# Mutating a minibinder against SepF

The target was cell division protein SepF from unclassified Candidatus Altiarchaeales, possibly a single domain of it.

Target sequence: MVWKKLIGKAEEEEEEEEIDIEAYLSELDIREGKIIEREDIVYVKAIDISGEDNLEEVKAELNKNNIVVANVKNILSDKLILREIVDKLKNMCAEIGGDLGRISEYKILVVPSGMRIVHRA

Starting minibinder, 93 residues: SKDTVTIIIEFIGKDGNVVAVINPLPKKALGKNYFIADLNPKFTLYFNPKTGKIYLKDKDGNVTEVEPDDPIVSAEVKDDVVTLRFYRFDEDQ

Here is the predicted structure of the unmutated complex.
């Protein structure tokens, strides 16, 4: 009941236990399956890496202060291309002050300036 | 400090070990903000850092609140620190 109050209106909802999820989703404008991005939200986005255009896409996301999970499965069979792509990601992070780390066989976590990847023992 | 929440993001491998931790960032990052993760094509995950609640929206538009111990994703809230854990980041979808 309480969470319904957020639907379709700016409400002065303080810290209630329930937030109206439908009003929240409407604010994000997910109609037609697309969320309009907001600058005050940190996103974690998956990007498939096959070439230079995807690297520019990663850089654009990092400049927006977003976190990227780069999927290199499409180039895993070509070790020379994979090495080149990883080297470019490392250089990109060094340029912006971000960080990167492998989190699976073909997924590389890439974080923007102000974030660091720390591995817990 | 008082008006902000520190978010720690952990990626949990198939064996239950922490593979990577994104250590935070920013004291300002998440006062009113939500994290949105699109790591699984079957659903979109929405996270409210103020309440610690996680929601899933499937392709049909159905919204379900995720229980804290859901094996796909979980959130732990202690004081001003929220730890968001992703368990299935390594699945191809």
């Amino acid at each position: 009941m309480v969470w319904k109050k957020l639907i379709g209106k700016a409400e002065e909802e303080e810290e209630e236990e329930e937030i109206d999820i439908e009003a929240y989703l409407s604010e994000l404008d997910i109609r037609e399956g697309k969320i309009i991005e907001r600058e005050d939200i940190v996103y974690v986005k998956a990007i498939d890496i096959s070439g230079e255009d995807n690297l520019e896409e990663v850089k654009a996301e990092l400049n927006k202060n977003n976190i990227v999970v780069a999927n290199v499965k499409n180039i895993l069979s070509d070790k020379l291309i994979l090495r080149e792509i990883v080297d470019k990601l490392k250089n990109m992070c060094a340029e912006i002050g971000g960080d990167l780390g492998r989190i699976s066989e073909y997924k590389i976590l890439v974080v923007p300036s102000g974030m660091r990847i720390v591995h817990r023992a | 400090s008082k008006d902000t929440v520190t978010i720690i993001i952990e990626f949990i491998g198939k064996d239950g070990n922490v593979v990577a931790v994104i250590n935070p960032l920013p004291k300002k990052a998440l006062g009113k903000n939500y994290f949105i993760a699109d790591l699984n094509p079957k659903f979109t995950l929405y996270f409210n850092p103020k309440t610690g609640k996680i929601y899933l929206k499937d392709k049909d538009g159905n919204v379900t609140e995720v229980e804290p111990d859901d094996p796909i994703v979980s959130a732990e809230v202690k004081d001003d620190v929220v730890t968001l854990r992703f368990y299935r980041f390594d699945e191809d979808q």

The site centered on two target strands. Binder strand 3 paired with one at target Val44, near a helix bearing Ile21, Tyr24, Leu25 and Leu28. Binder strand 2 paired with the other at target Arg116 and Val118, beside a hydrophobic patch formed by target Ile67, Leu109, Val111 and Met115.

All structures and binding effects described here were computed, not measured. Each round mutated the best design so far, the incumbent, and was compared with it.

## Round 1: F35Y/K57V

F35Y/K57V ranked worse, so the starting design remained the incumbent. Binder Phe35 in strand 3 had rested on target Val42 and Val44, while binder Lys57 in strand 5 only grazed target Leu25. The variant could not be placed reliably. A hydroxyl may suit those valines poorly, but neither mutation was tested alone.

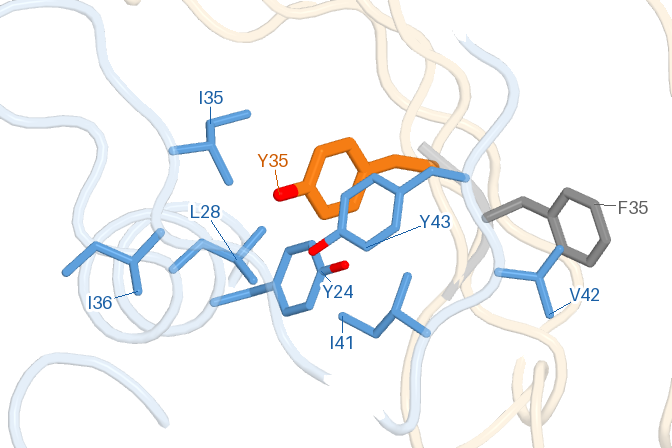
F35Y, overlaid on the earlier pose near target Ile41, Val42 and Tyr43, with the old side chain gray, the new one orange and target residues blue. Throughout, dashed lines are the polar contacts of just the one model drawn; the text counts only contacts that most of the models share.

## Round 2: V21I/A37F

V21I/A37F was predicted to be advantageous and was carried forward. In binder strand 3, Ala37 had scarcely reached target Val44, whereas Phe37 packed against it, plausibly burying more nonpolar surface. Binder Ile21 in strand 2 kept valine's backbone hydrogen bond to target Val118. The binder also shifted, adding backbone bonds to target Asp40, Val42 and Gly114, although its Phe35 left target Val44. Either mutation could have contributed.

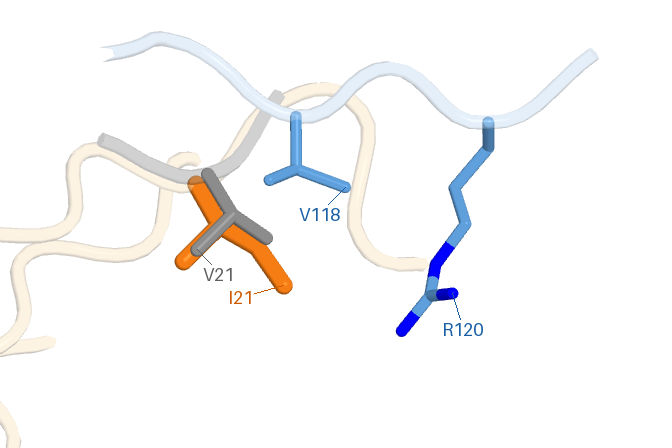
V21I beside target Val118 and Arg120.

## Round 3: K57M/F89Y

K57M/F89Y was predicted to be tolerated, ranking about level, and was not kept. Binder Met57 traded lysine's salt bridge with target Asp29 for packing against Ile30. In a binder loop, Tyr89 preserved phenylalanine's contacts with target Ile103 and Lys107 and added a hydrogen bond to the Ile103 backbone. Gains and losses may have cancelled.

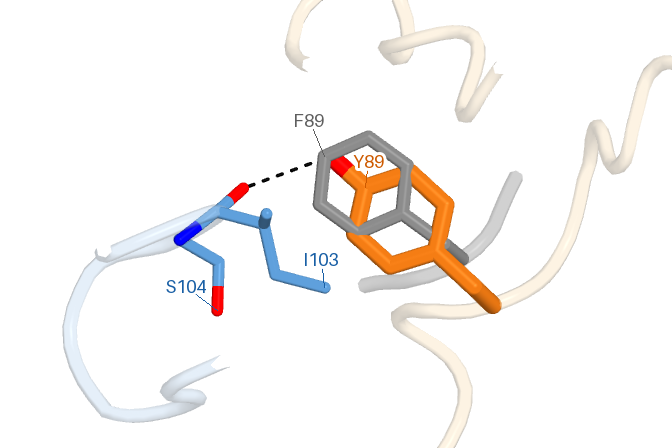
F89Y beside target Ile103 and Ser104.

## Round 4: F35S/T44A

F35S/T44A ranked far worse and was discarded. Binder Phe35 had covered target Val42, while binder Thr44 in strand 4 had no stable target contact. No dependable complex emerged. Both variants that replaced Phe35 fell behind, suggesting a preference for a nonpolar ring, though each carried a second mutation.

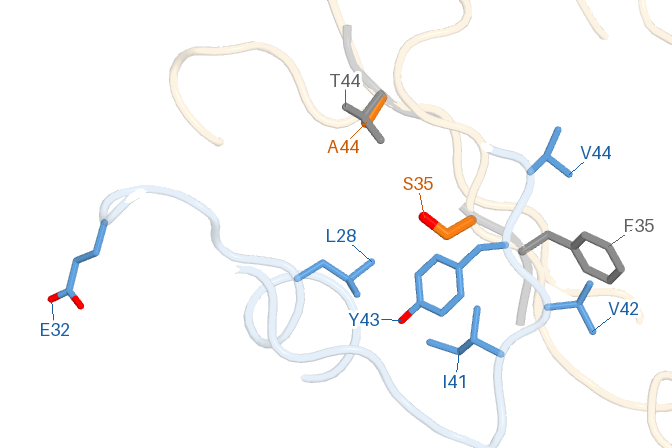
F35S/T44A with target Ile41, Val42, Tyr43 and Val44.

## Round 5: F37R/N48V

The incumbent stayed after F37R/N48V was predicted to be severely damaging. Binder Phe37 had lain against target Val44, and binder Asn48 in strand 4 had no consistent partner on the target. Charged arginine is probably a poor match for valine, but the variant's placement was too uncertain to confirm this.

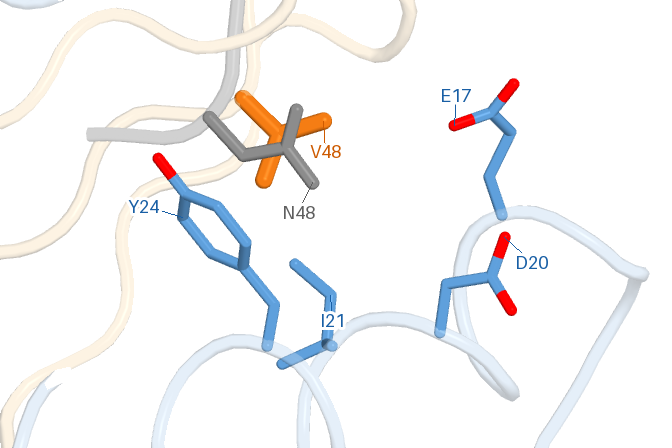
N48V with target Glu17, Asp20, Ile21 and Tyr24.

## Round 6: I22L/D38P

I22L/D38P ranked far worse and was dropped. Binder Ile22 in strand 2 had occupied the hydrophobic patch, and binder Asp38 in strand 3 had made backbone hydrogen bonds with target Val44 and Ala46. Proline lacks an amide hydrogen and could disrupt that pairing, while leucine might fit the patch differently. Without a trustworthy model of the variant, both explanations remained inferences.

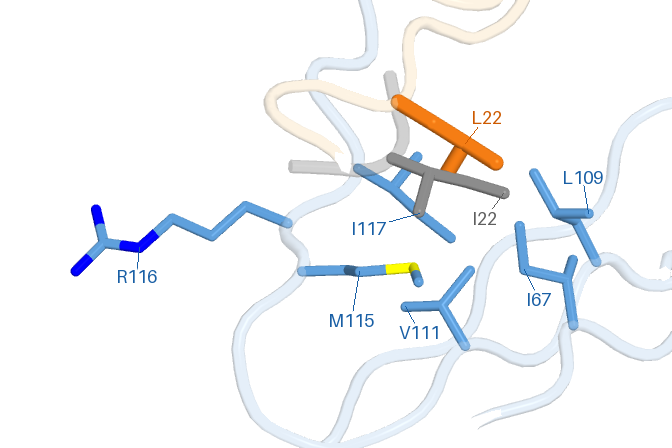
I22L with target Ile67, Leu109, Val111 and Met115.

## Round 7: L39D/N48I

Predicted to be highly damaging, L39D/N48I was also rejected. Binder Leu39, in the loop after strand 3, had nestled among target Val44, Lys45, Ala46 and Val69; binder Asn48 had made no lasting contact. The variant found no convincing position, perhaps because burying aspartate against a largely nonpolar surface is costly.

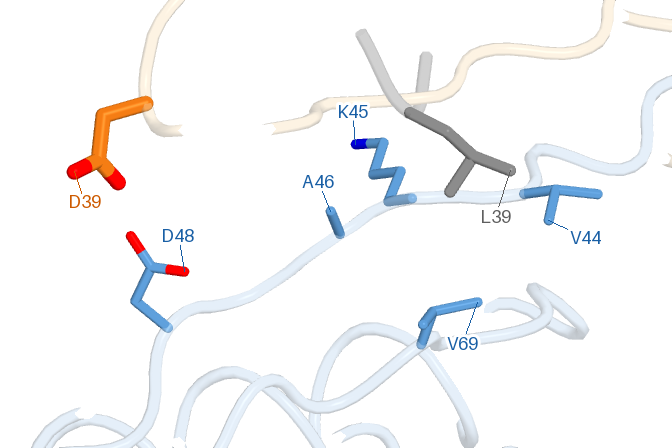
L39D, overlaid on the earlier pose near target Val44, Lys45, Ala46 and Val69.

## Round 8: N33Y/Y34W

N33Y/Y34W ranked far better and became the incumbent. In binder strand 3, Tyr33 touched target Asp40 and Val42, as asparagine had. Binder Trp34 retained the backbone bonds to those residues and also reached Ile21, Tyr24 and Leu25 on the target helix. The larger ring thus joined helix packing to strand pairing, a plausible source of the gain, although Tyr33 may have helped.

As the pose moved, binder Ile21 lost its backbone bond to target Val118, and binder Ile22 withdrew from target Ile67 and Leu109.

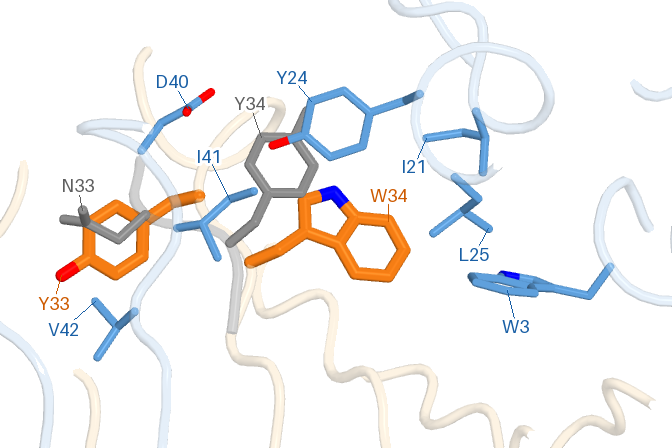
N33Y/Y34W with target Ile21, Tyr24, Leu25, Asp40 and Val42.

## Round 9: I36H/V63H

I36H/V63H was predicted to be damaging and was set aside. In strand 3, binder His36 kept isoleucine's backbone pairing and its packing with target Ile41 and Tyr43, adding a hydrogen bond to Tyr24. In strand 6, binder His63 bonded to target Glu22, where valine had lacked a steady contact. The pose shifted, and the new bonds may not have repaid the cost of stripping water from histidine.

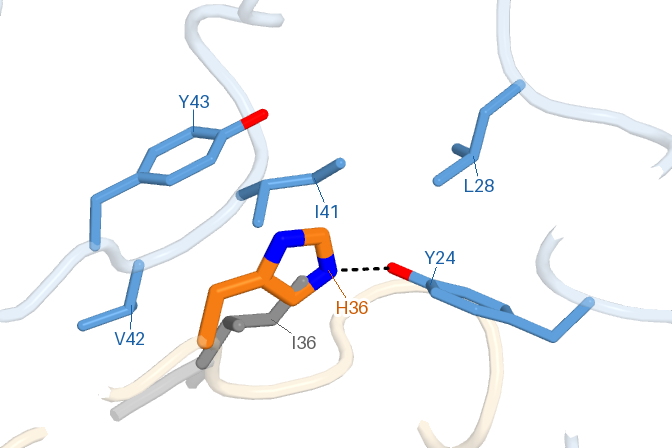
I36H with target Tyr24, Ile41 and Tyr43.

## Round 10: I22L/Y55F

With I22L/Y55F the ranking hardly changed, and the incumbent stood. Binder Leu22 touched target Met115, as isoleucine had. In a shifted pose, binder Phe55 in strand 5 gained contacts with target Ile21 and Leu25, while binder Tyr33 lost target Val42. This tolerance of leucine pointed toward proline as the problem in round 6, although position 22 had then been more enclosed.

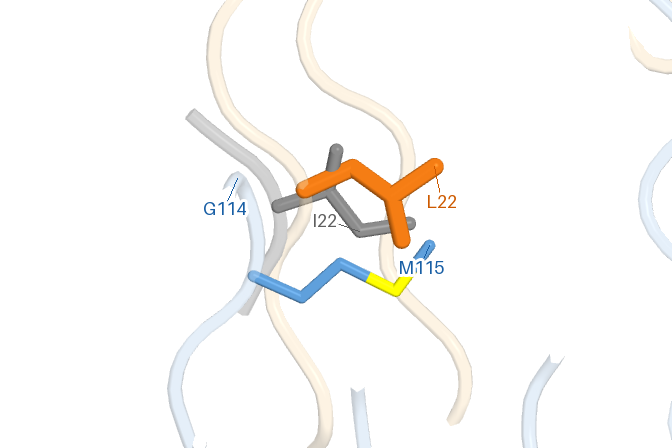
I22L beside target Gly114 and Met115.

## Round 11: I21V/W34Y

The double reversion I21V/W34Y ranked far worse and was abandoned. Binder Tyr34 kept its strand pairing but met the target helix only at Leu28, giving up Ile21, Tyr24 and Leu25. Binder Ile21 had packed against target Arg116 and paired with its backbone; valine paired with target Val118 instead. Both lost helix coverage and the movement of strand 2 probably mattered.

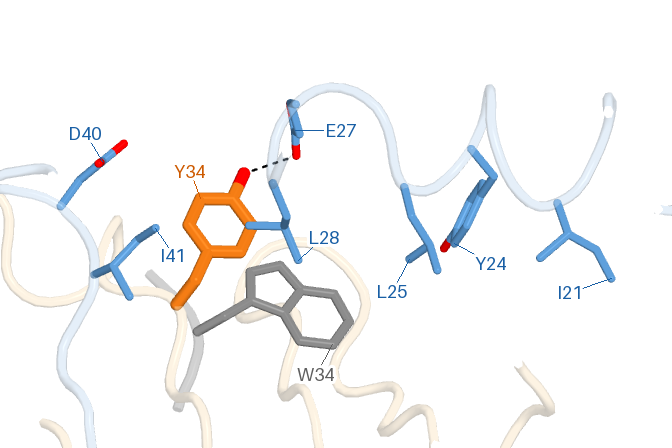
W34Y with target Ile21, Tyr24, Leu25 and Leu28.

## Round 12: I21V/Y55W

I21V/Y55W ranked worse, leaving the incumbent in place. Binder position 21 moved from target Arg116 to Val118 and His119, and binder Ile22 returned to the hydrophobic patch. Binder Trp55 reached target Ile30 and Arg31, which tyrosine had not. These added contacts did not explain the decline.

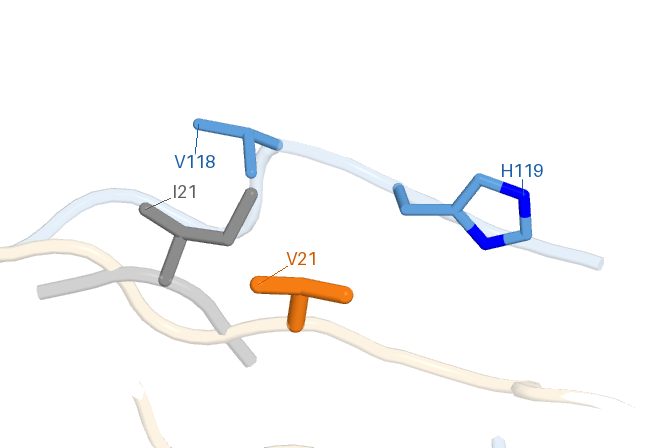
I21V near target Val118 and His119, with the old binder overlaid on the new pose.

## Round 13: V19F/T51N

V19F/T51N was predicted to be tolerated but offered no advantage and was not adopted. In binder strand 2, Phe19 reproduced valine's backbone bond to target Val118 and its packing with Val118 and Arg120. Binder loop position 51 had no persistent contact in either form. The larger ring apparently added little.

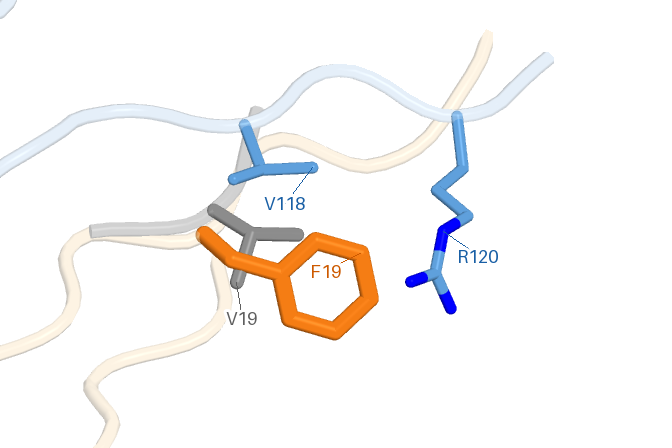
V19F beside target Val118 and Arg120.

## Round 14: I21V/K53A

I21V/K53A was predicted to be damaging and was not retained. Binder Val21 kept the backbone bond to target Arg116, but its packing moved from Arg116 to Val118. Binder position 53 in strand 5 made no regular contact before or after. Every return to Val21 had ranked worse, which suggested a preference for isoleucine without isolating it.

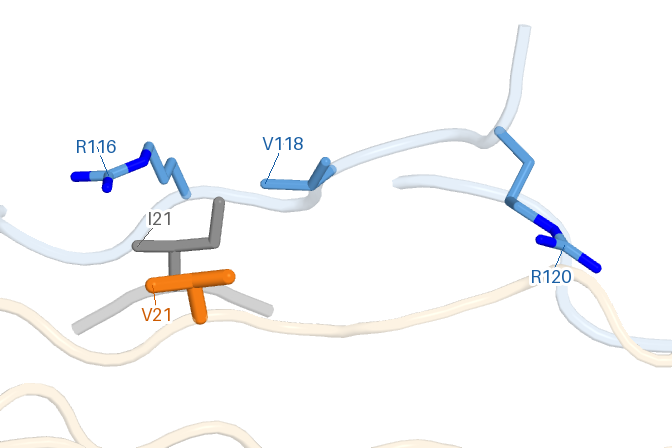
I21V with target Arg116, Val118 and Arg120.

## Round 15: I21Y/E65L

I21Y/E65L ranked worse, and the incumbent held. Binder Tyr21 maintained isoleucine's contacts with target Arg116 and added Val118, while binder position 65 in strand 6 remained without a stable contact. The pose shifted, but the contacts gave no clear reason for the loss.

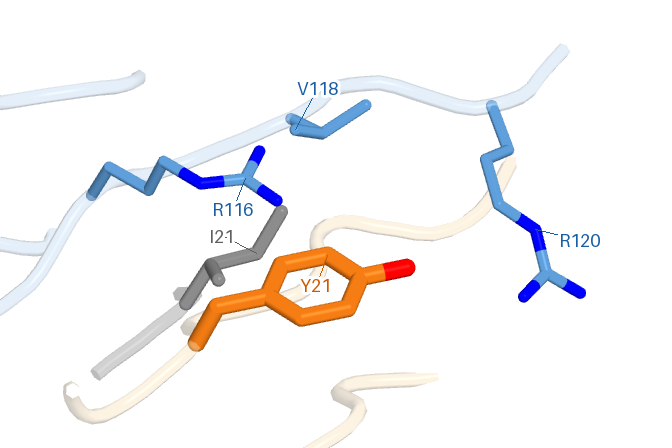
I21Y with target Arg116, Val118 and Arg120.

## Round 16: I22E/N40Y

I22E/N40Y was predicted to be advantageous and replaced the incumbent. Binder Ile22 had touched only target Met115. Glutamate instead formed a salt bridge and a backbone bond with target Arg116, and lay against Arg116 and Val118. Binder loop position 40 had no steady contact as either residue, though an indirect effect remained possible.

In the new pose, binder Ile21 filled the hydrophobic patch originally occupied by Ile22. Neighboring side chains in a strand point in opposite directions, so the isoleucine and glutamate pair may have favored an alignment that gave each a suitable partner.

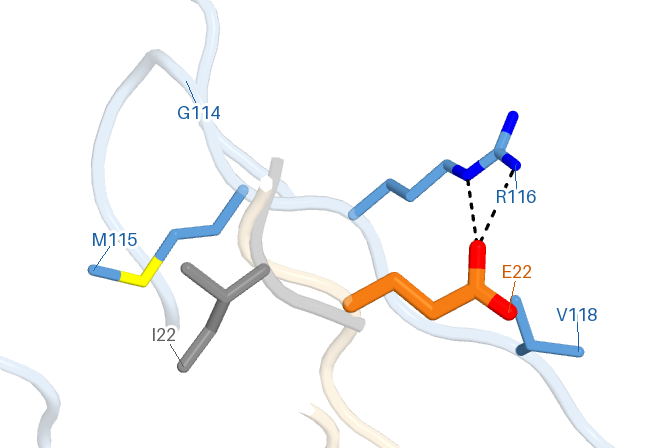
I22E with target Met115, Arg116 and Val118.

## The resulting design: V21I/I22E/N33Y/Y34W/A37F/N40Y

The best design overall combined the mutations of rounds 2, 8 and 16. It ranked far better than the start, and its interface was predicted with confidence.

Final sequence: SKDTVTIIIEFIGKDGNVVAIENPLPKKALGKYWFIFDLYPKFTLYFNPKTGKIYLKDKDGNVTEVEPDDPIVSAEVKDDVVTLRFYRFDEDQ

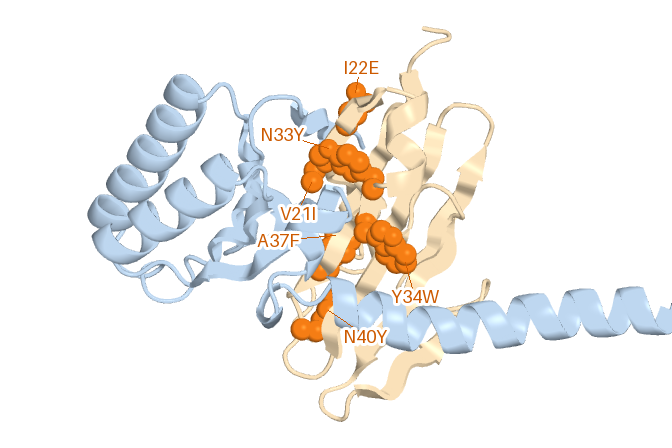
The whole final complex, with the target pale blue, the binder pale orange and side chains that differ from the start as orange spheres.

## What SepF wants from a binder

The predictions favored backbone pairing with both target strands, supported by hydrophobic side chains. Along binder strand 3 and its following loop, that meant a large aromatic, Trp34, against the target helix, and nonpolar Phe35, Ile36, Phe37 and Leu39 over target residues 41 to 46. On binder strand 2, they favored aliphatic Ile21 in the hydrophobic patch and acidic Glu22 beside target Arg116.

They disfavored variants with polar or charged replacements at binder positions 35, 36, 37 or 39, proline at 38, a return to tyrosine at 34, or valine or tyrosine at 21. Because mutations came in pairs, these preferences were inferred, and extra contacts alone did not ensure better predicted binding.